Side-chain replacements in a minibinder against a LysR family regulator

A tryptophan on one of the target's helices was the bulkiest residue of the site, which also included histidines, arginines and a cysteine. The target was a LysR family transcriptional regulator from Burkholderiales, or possibly one domain of it, and the binder was a helical minibinder of 82 residues. All structures and outcomes were computed, and none was measured experimentally.

Target sequence: MQATTASRASATRAASASHHDDDADLRAYNAVFSELGLRFRWHIETLHWLNSLEADCEKTRIALYLETCQPHLLNAYDADFLSQLIYSKKHEHCRCFMELNMR

Starting binder: NRLRRALEALQAAMRGMTRALRSGKVPDEILEQMYEDILDLAREALEELEEDDDEDEELKEIVRENAALMKAIYREFMRRRQ

Computed backbone of the complex, before any changes:
């Protein structure tokens, strides 16, 4: 049971860390894109690529994605505005999720 | 005008992919996703063309430019995937 106890602790940490893993972030971003009526979706490769960039923050990575992959949206929307909106909505989702989980 | 917006969106996306291809900094998996998005935009523009009885010479020029851009992207994208 000692090795199993360590395994249970590891599994518990893995389960607790699931809200920090790339799959959870991917789902949150894609939910925000759907809410905003954006037609693109991220795949895990998209998130890995953006996370590999030496950017200062998450909002900057969102802006880089829009500028690189969705420049046609930037004819109608300012990149700083849209990236800030996506960032704010994604973190609003995360805050609500964390509040529910603390019950 | 939905047709004009669809054609301009397609053109912007194709010019973006051309820049991504020239840069060499965008992974192949991301280029593949951009290409699929372009195909979707092209399908939408084709649907708008079929619904619009359009005689606008400016729109015809955009269509010709988009066709040229698409040929260049297809050629370069297929070359990289060999």
């Amino acid at each position: 049971m000692q090795a199993t106890t360590a395994s249970r602790a590891s599994a518990t940490r893995a389960a607790s860390a699931s809200h920090h893993d790339d799959d959870a972030d991917l789902r949150a971003y894609n939910a925000v894109f759907s809410e905003l009526g954006l037609r693109f979706r991220w795949h895990i490769e998209t998130l890995h690529w953006l996370n590999s960039l030496e950017a200062d923050c998450e909002k900057t990575r969102i802006a880089l994605y829009l500028e690189t992959c969705q420049p046609h949206l930037l004819n109608a929307y300012d990149a700083d505005f849209l990236s800030q909106l996506i960032y704010s909505k994604k973190h609003e989702h995360c805050r609500c999720f964390m509040e529910l989980n603390m019950r | 005008n939905r047709l004009r917006r669809a054609l301009e969106a397609l053109q912007a996306a194709m010019r973006g992919m051309t820049r991504a291809l020239r840069s060499g900094k965008v992974p192949d998996e991301i280029l593949e996703q951009m290409y699929e998005d372009i195909l979707d935009l092209a399908r939408e523009a084709l649907e708008e063309l079929e619904e619009d009885d359009d005689e606008d010479e400016e729109l015809k020029e955009i269509v010709r430019e988009n066709a040229a851009l698409m040929k260049a992207i297809y050629r370069e994208f297929m070359r990289r995937r060999q």

The first trial, tyrosine in place of the binder's Ala12, appeared strongly detrimental to predicted binding. Ala12, in helix 1, had rested against target His72, and the variant could not be placed reliably on the target. A phenol ring probably needed more room than a spot filled by a methyl group offered.

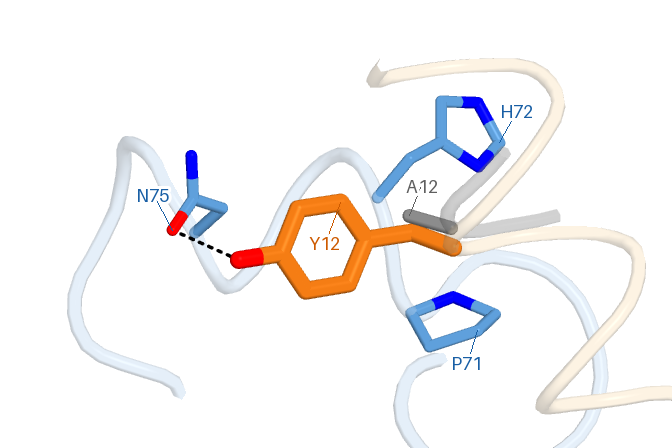
Tyrosine in place of Ala12 near target Pro71, His72 and Asn75, with the old side chain gray, the new orange and the target blue. Each close-up shows one of several predicted models, with close polar atoms joined by dashes; the text goes by what most predictions agree on, which may be fewer bonds.

Alanine in place of Gly16, valine in place of Ile30 and glutamate in place of Gln33 together scored far below the running best in predicted binding. Gly16 had grazed target Thr68 and Pro71. In helix 2, Ile30 had lain against target Thr46 and Trp49, while Gln33 met His43 and hydrogen-bonded to Thr46. No dependable pose emerged, and no one replacement could be blamed.

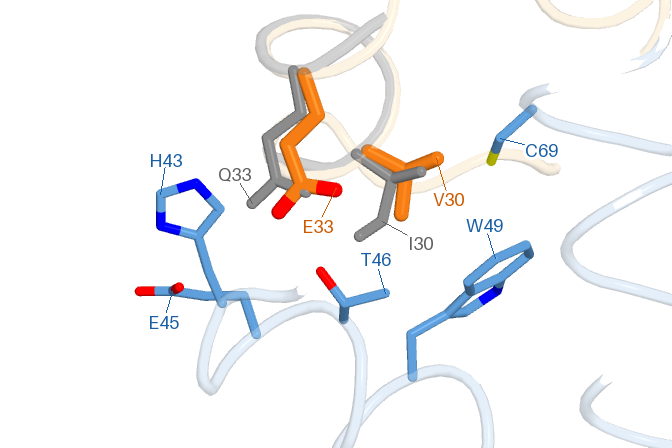
Valine and glutamate in place of Ile30 and Gln33, overlaid on the earlier pose near target His43, Thr46 and Trp49.

For tyrosine in place of Ile30, predicted affinity was severely compromised. The binding arrangement became uncertain, suggesting that the space beside target Thr46 and Trp49 could not take a large, rigid ring.

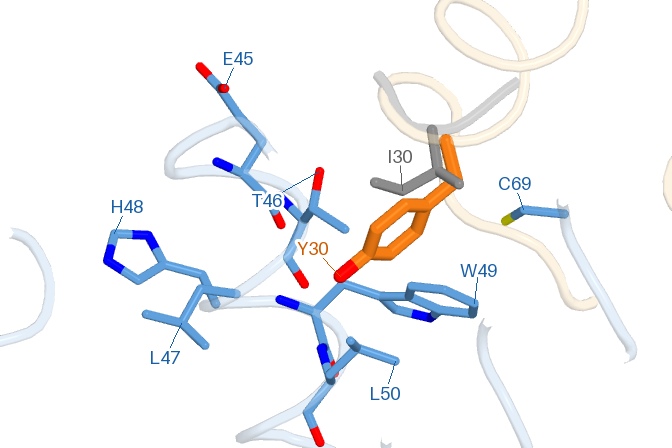
Tyrosine in place of Ile30, overlaid on the earlier pose near target Thr46, Trp49 and Cys69.

When the binder took on aspartate in place of Glu44, the result was an improvement in predicted binding, and the replacement was kept. Both acids formed a salt bridge from helix 2 to Arg39 in the target's loop. The shorter side chain may have held that pairing with less flexibility, although the contacts themselves did not explain the gain.

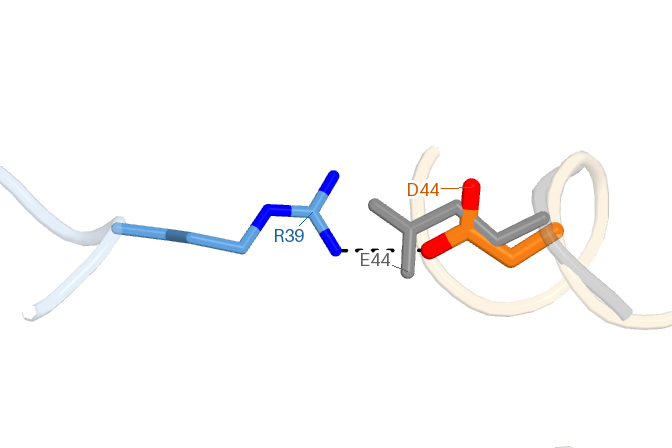
Aspartate in place of Glu44 beside target Arg39.

Threonine in place of Asp37 boosted predicted binding and was also carried forward. Asp37, in helix 2, had hydrogen-bonded to target Gln70, whereas threonine only brushed Gln70 and His72. Losing a bond could hardly account for the gain, but a neutral side chain may have been easier to shield from water at the interface.

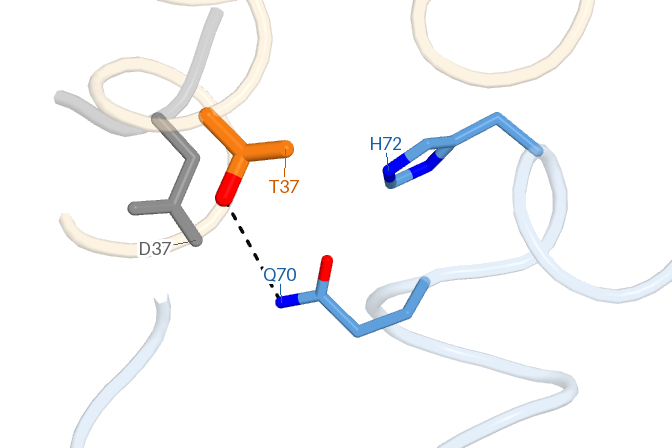
Threonine in place of Asp37 near target Gln70 and His72.

Phenylalanines in place of Glu8 and Met34, alanine in place of Pro27 and proline in place of Glu29 greatly weakened the modelled interaction. On the target, Glu8 had skimmed Asn75, the loop residue Pro27 had met Trp49, Glu29 had met Glu45, and Met34 had covered Cys69. The variant lacked a credible pose. Crowding at Cys69 and altered backbone geometry from the moved proline were both possible causes.

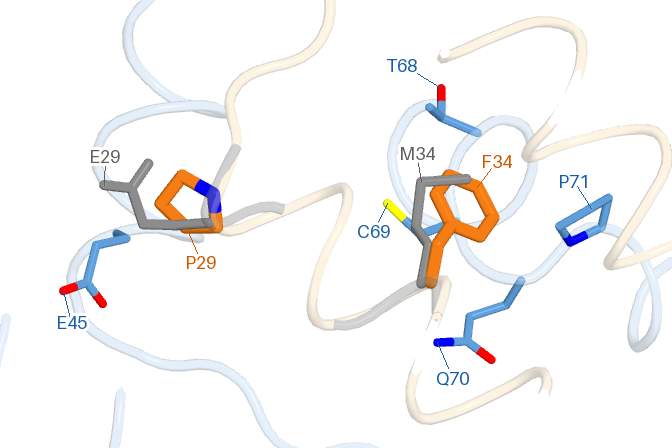
Phenylalanine and proline in place of Met34 and Glu29, overlaid on the earlier pose near target Glu45 and Cys69.

Glutamate in place of Gln33, tried alone, appeared highly detrimental to predicted binding and left the pose unresolved. Glutamine had contacted target His43 and hydrogen-bonded to Thr46. Glutamate has a similar shape but is charged and cannot donate a hydrogen bond, so in these surroundings it may have lacked suitable partners.

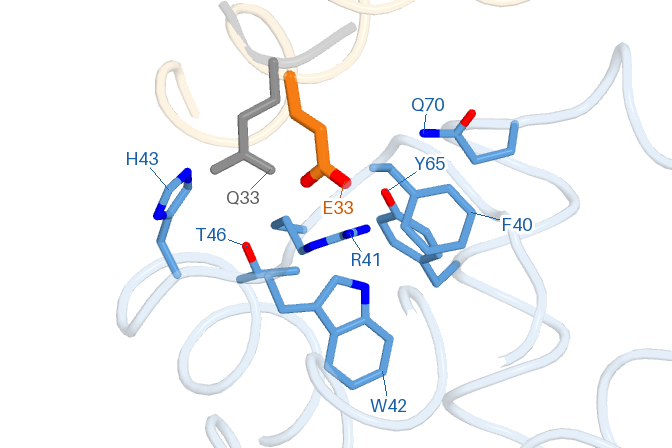
Glutamate in place of Gln33, overlaid on the earlier pose near target His43, Thr46 and Tyr65.

Aspartate in place of Arg22, alanines in place of Glu29 and Ile30, and glutamate in place of Gln33 scored above the running best in predicted binding, and all were kept. Glu33 now nestled against target Arg41, Trp42, His43 and Thr46, hydrogen-bonding to the His43 backbone and to His43, Thr46 and Tyr65. Ala29 met target His43 rather than Glu45, Ala30 retained Trp49, and Thr37 settled against Gln70. Position 22 made no lasting contact before or after. Because glutamate had fared badly alone, smaller neighbors may have let it reach its partners, though no variant isolated that effect.

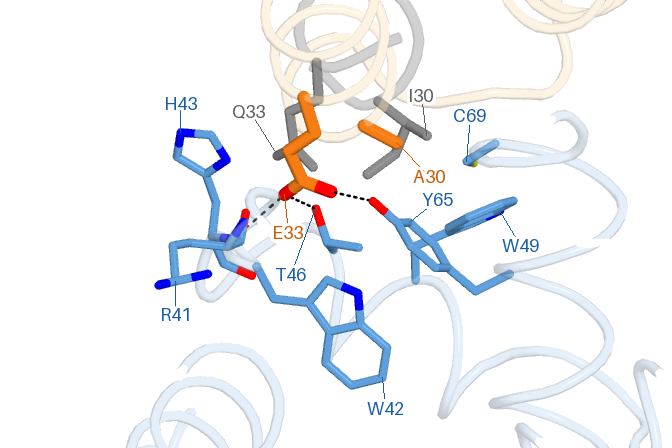
Glutamate and alanine in place of Gln33 and Ile30 near target Arg41, His43, Thr46, Trp49 and Tyr65.

With asparagine in place of Ala9, phenylalanine in place of Val26 and tyrosine in place of Phe77, predicted affinity improved, giving a new running best. Ala9, in helix 1, had by then only grazed target His72, while Asn9 lay against it and hydrogen-bonded to Asn75. In the binder's loop, Phe26 sat firmly on target Trp49, Thr68 and Cys69, which valine had scarcely reached. Position 77, in helix 3, stayed clear of the target. Binder Glu32 gained contact with His43, and Ala30 drew away from Trp49. The new hydrogen bond and the aromatic packing were both plausible contributors.

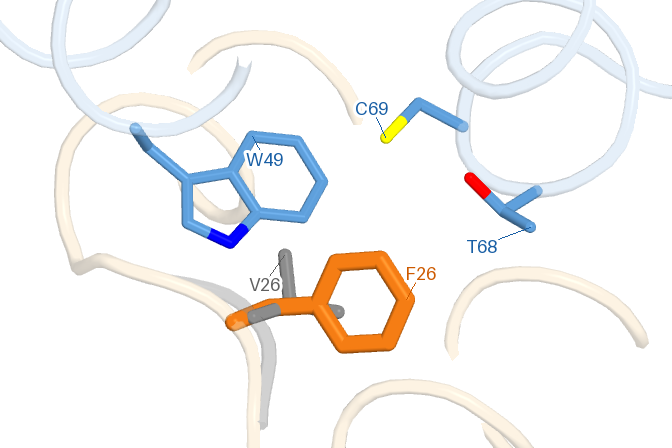
Phenylalanine in place of Val26 near target Trp49, Thr68 and Cys69.

When the binder took on tyrosines in place of Ala13 and Glu33, glycine in place of Ala29 and proline in place of Ala30, the result was a large loss of predicted binding, with no trustworthy pose. Tyrosine removed the carboxylate behind Glu33's hydrogen bonds and added bulk where Ala13 had met target His72. Glycine and proline could also have destabilized helix 2.

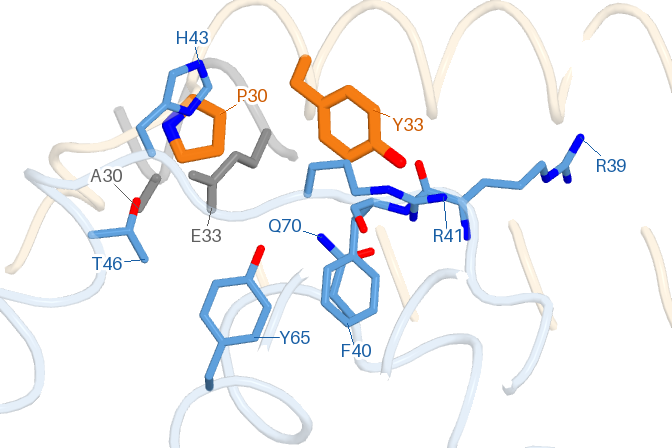
Tyrosine and proline in place of Glu33 and Ala30, overlaid on the earlier pose near target His43, Thr46 and Tyr65.

Leucine in place of Ala30 sharply reduced predicted binding. Leucine pressed against target Thr46, Trp49 and Cys69, which alanine had touched only lightly. However, binder Phe26 lost its packing on Cys69, and Glu32 and Glu33 lost theirs on His43. The larger side chain seemed to wedge the surfaces apart, gaining contacts at its neighbors' expense.

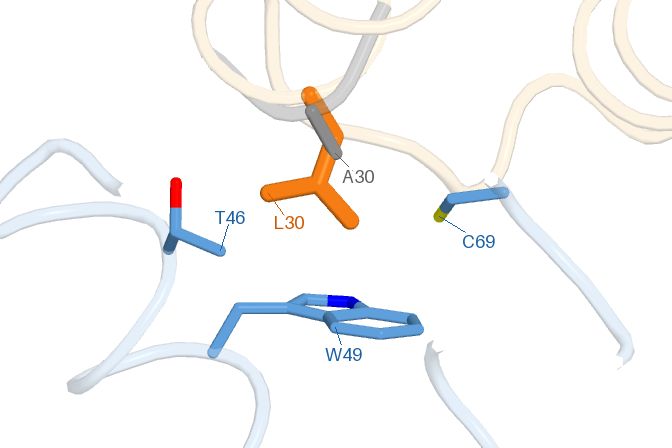
Leucine in place of Ala30 near target Thr46, Trp49 and Cys69.

Glutamine in place of Asp40 left the modelled interaction essentially unchanged and was not kept. From helix 2, it reached target Arg39 more fully than aspartate had, but the added contact may have been offset by the loss of a negative charge near the arginine.

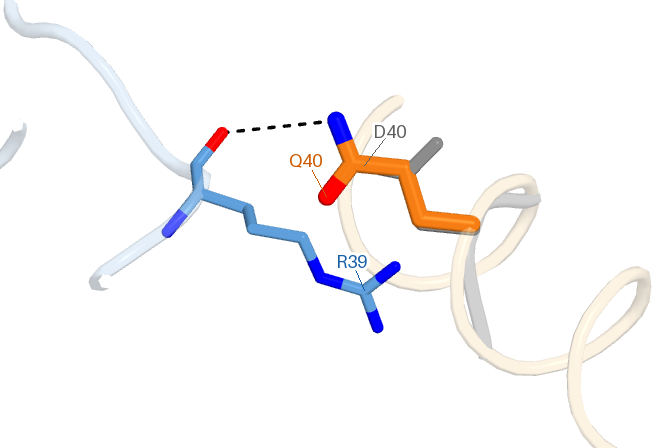
Glutamine in place of Asp40 beside target Arg39.

Aspartate in place of Glu8, tryptophan in place of Glu32, lysine in place of Glu33 and arginine in place of Leu41 appeared very detrimental to predicted binding. No convincing pose remained. Lysine reversed the charge beside target Arg41 and His43, tryptophan added bulk at His43, and arginine put a charge where leucine had met His72. Any of these might have been responsible.

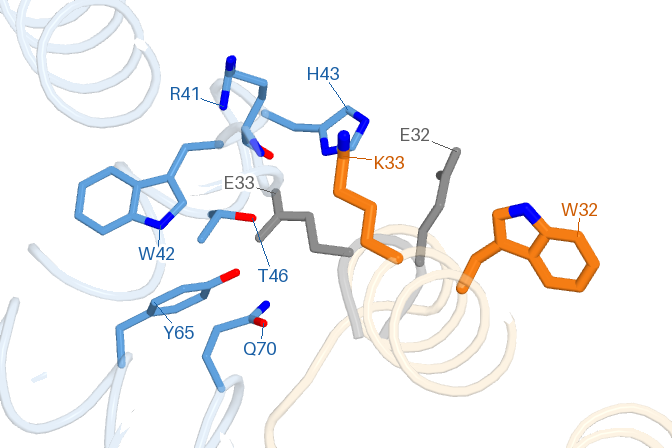
Lysine and tryptophan in place of Glu33 and Glu32, overlaid on the earlier pose near target Arg41 and His43.

Leucine in place of Ala12, valine in place of Ala13, aspartate in place of Glu33 and glutamate in place of Asp40 fell far below the running best in predicted binding, without a settled pose. The enlarged helix 1 residues may have crowded target His72, and aspartate may have been too short to reach Glu33's partners.

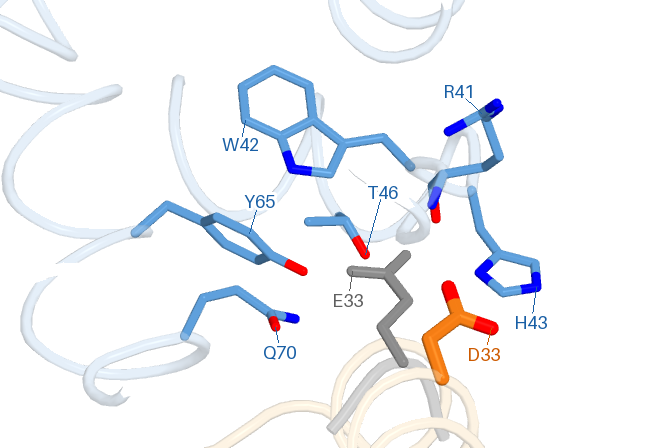
Aspartate in place of Glu33, overlaid on the earlier pose near target His43, Thr46 and Tyr65.

For histidine in place of Leu41, predicted affinity was badly compromised. Leucine had leaned from helix 2 onto target His72, and the variant's placement was unreliable. A flat, polar ring was presumably a poor substitute for that branched, nonpolar surface.

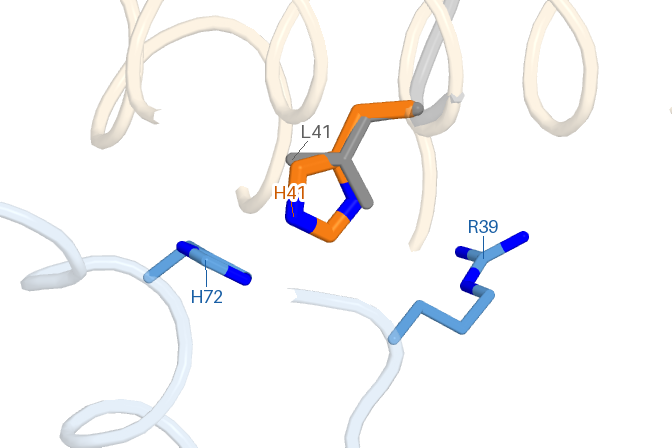
Histidine in place of Leu41, overlaid on the earlier pose near target Arg39 and His72.

When the binder took on phenylalanines in place of Glu32 and Met34, aspartate in place of Glu33 and methionine in place of Leu41, much of the predicted binding was lost, along with any clear pose. The replaced residues had contacted target His43, Cys69 and His72. Asp33 and Phe34 had each appeared in an earlier unfavorable combination, but neither was tested alone.

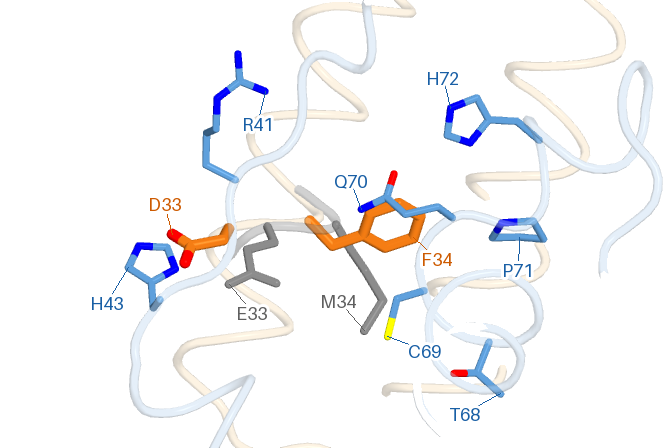
Aspartate and phenylalanine in place of Glu33 and Met34, overlaid on the earlier pose near target His43 and Cys69.

Glutamate in place of Lys25 drastically reduced predicted binding and yielded no reliable pose. This binder loop residue had only brushed target Trp49, so the contacts did not explain the result. The charge reversal may have disturbed the loop carrying Phe26 and Pro27.

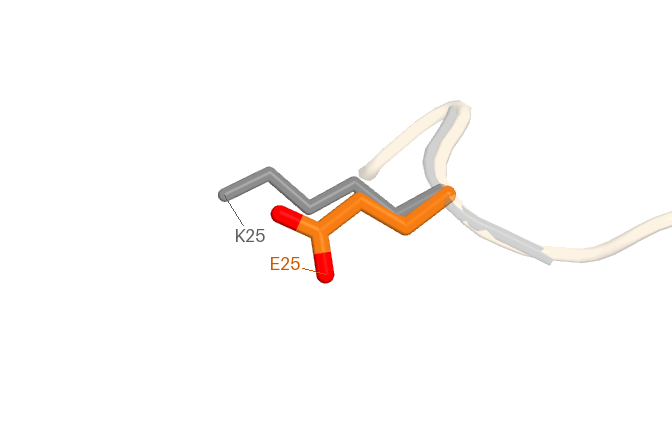
Glutamate in place of Lys25, overlaid on the earlier pose, with no target residue close enough to be drawn.

The best design overall came from the ninth trial and carried Asn9, Asp22, Phe26, Ala29, Ala30, Glu33, Thr37, Asp44 and Tyr77. Its predicted binding was far better than that of the starting binder, and its interface was modelled with confidence.

Final binder: NRLRRALENLQAAMRGMTRALDSGKFPDAALEEMYETILDLARDALEELEEDDDEDEELKEIVRENAALMKAIYREYMRRRQ

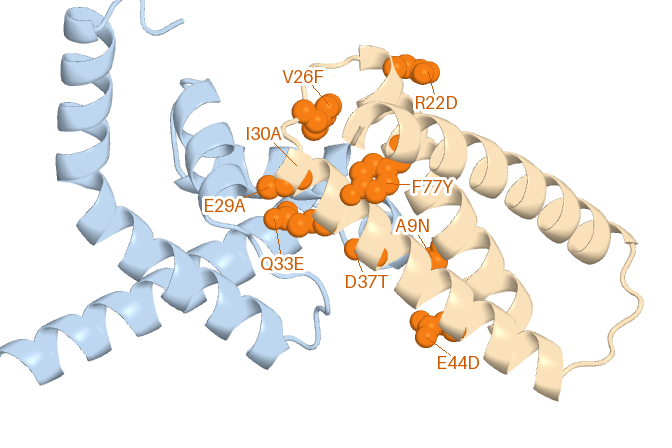
The final complex, with the target pale blue, the binder pale orange and side chains differing from the start as orange spheres.

The predictions favored a binder that surrounded target His72 with small alanines at positions 12 and 13, a nonpolar leucine at 41 and an asparagine at 9 that also reached Asn75. The patch around target Trp49 and Cys69 suited an aromatic ring at 26, alongside Pro27 and Met34. Glutamate at 33 hydrogen-bonded to target His43, Thr46 and Tyr65, but was favored only in designs with alanines at 29 and 30. Neutral threonine at 37 suited target Gln70, to which it hydrogen-bonded in the final model, and a short acid at 44 suited Arg39. The predictions argued against bulk at 12 or 30, histidine at 41 and an acid at 25 and, less directly, against replacing Glu33 once its hydrogen bonds had formed.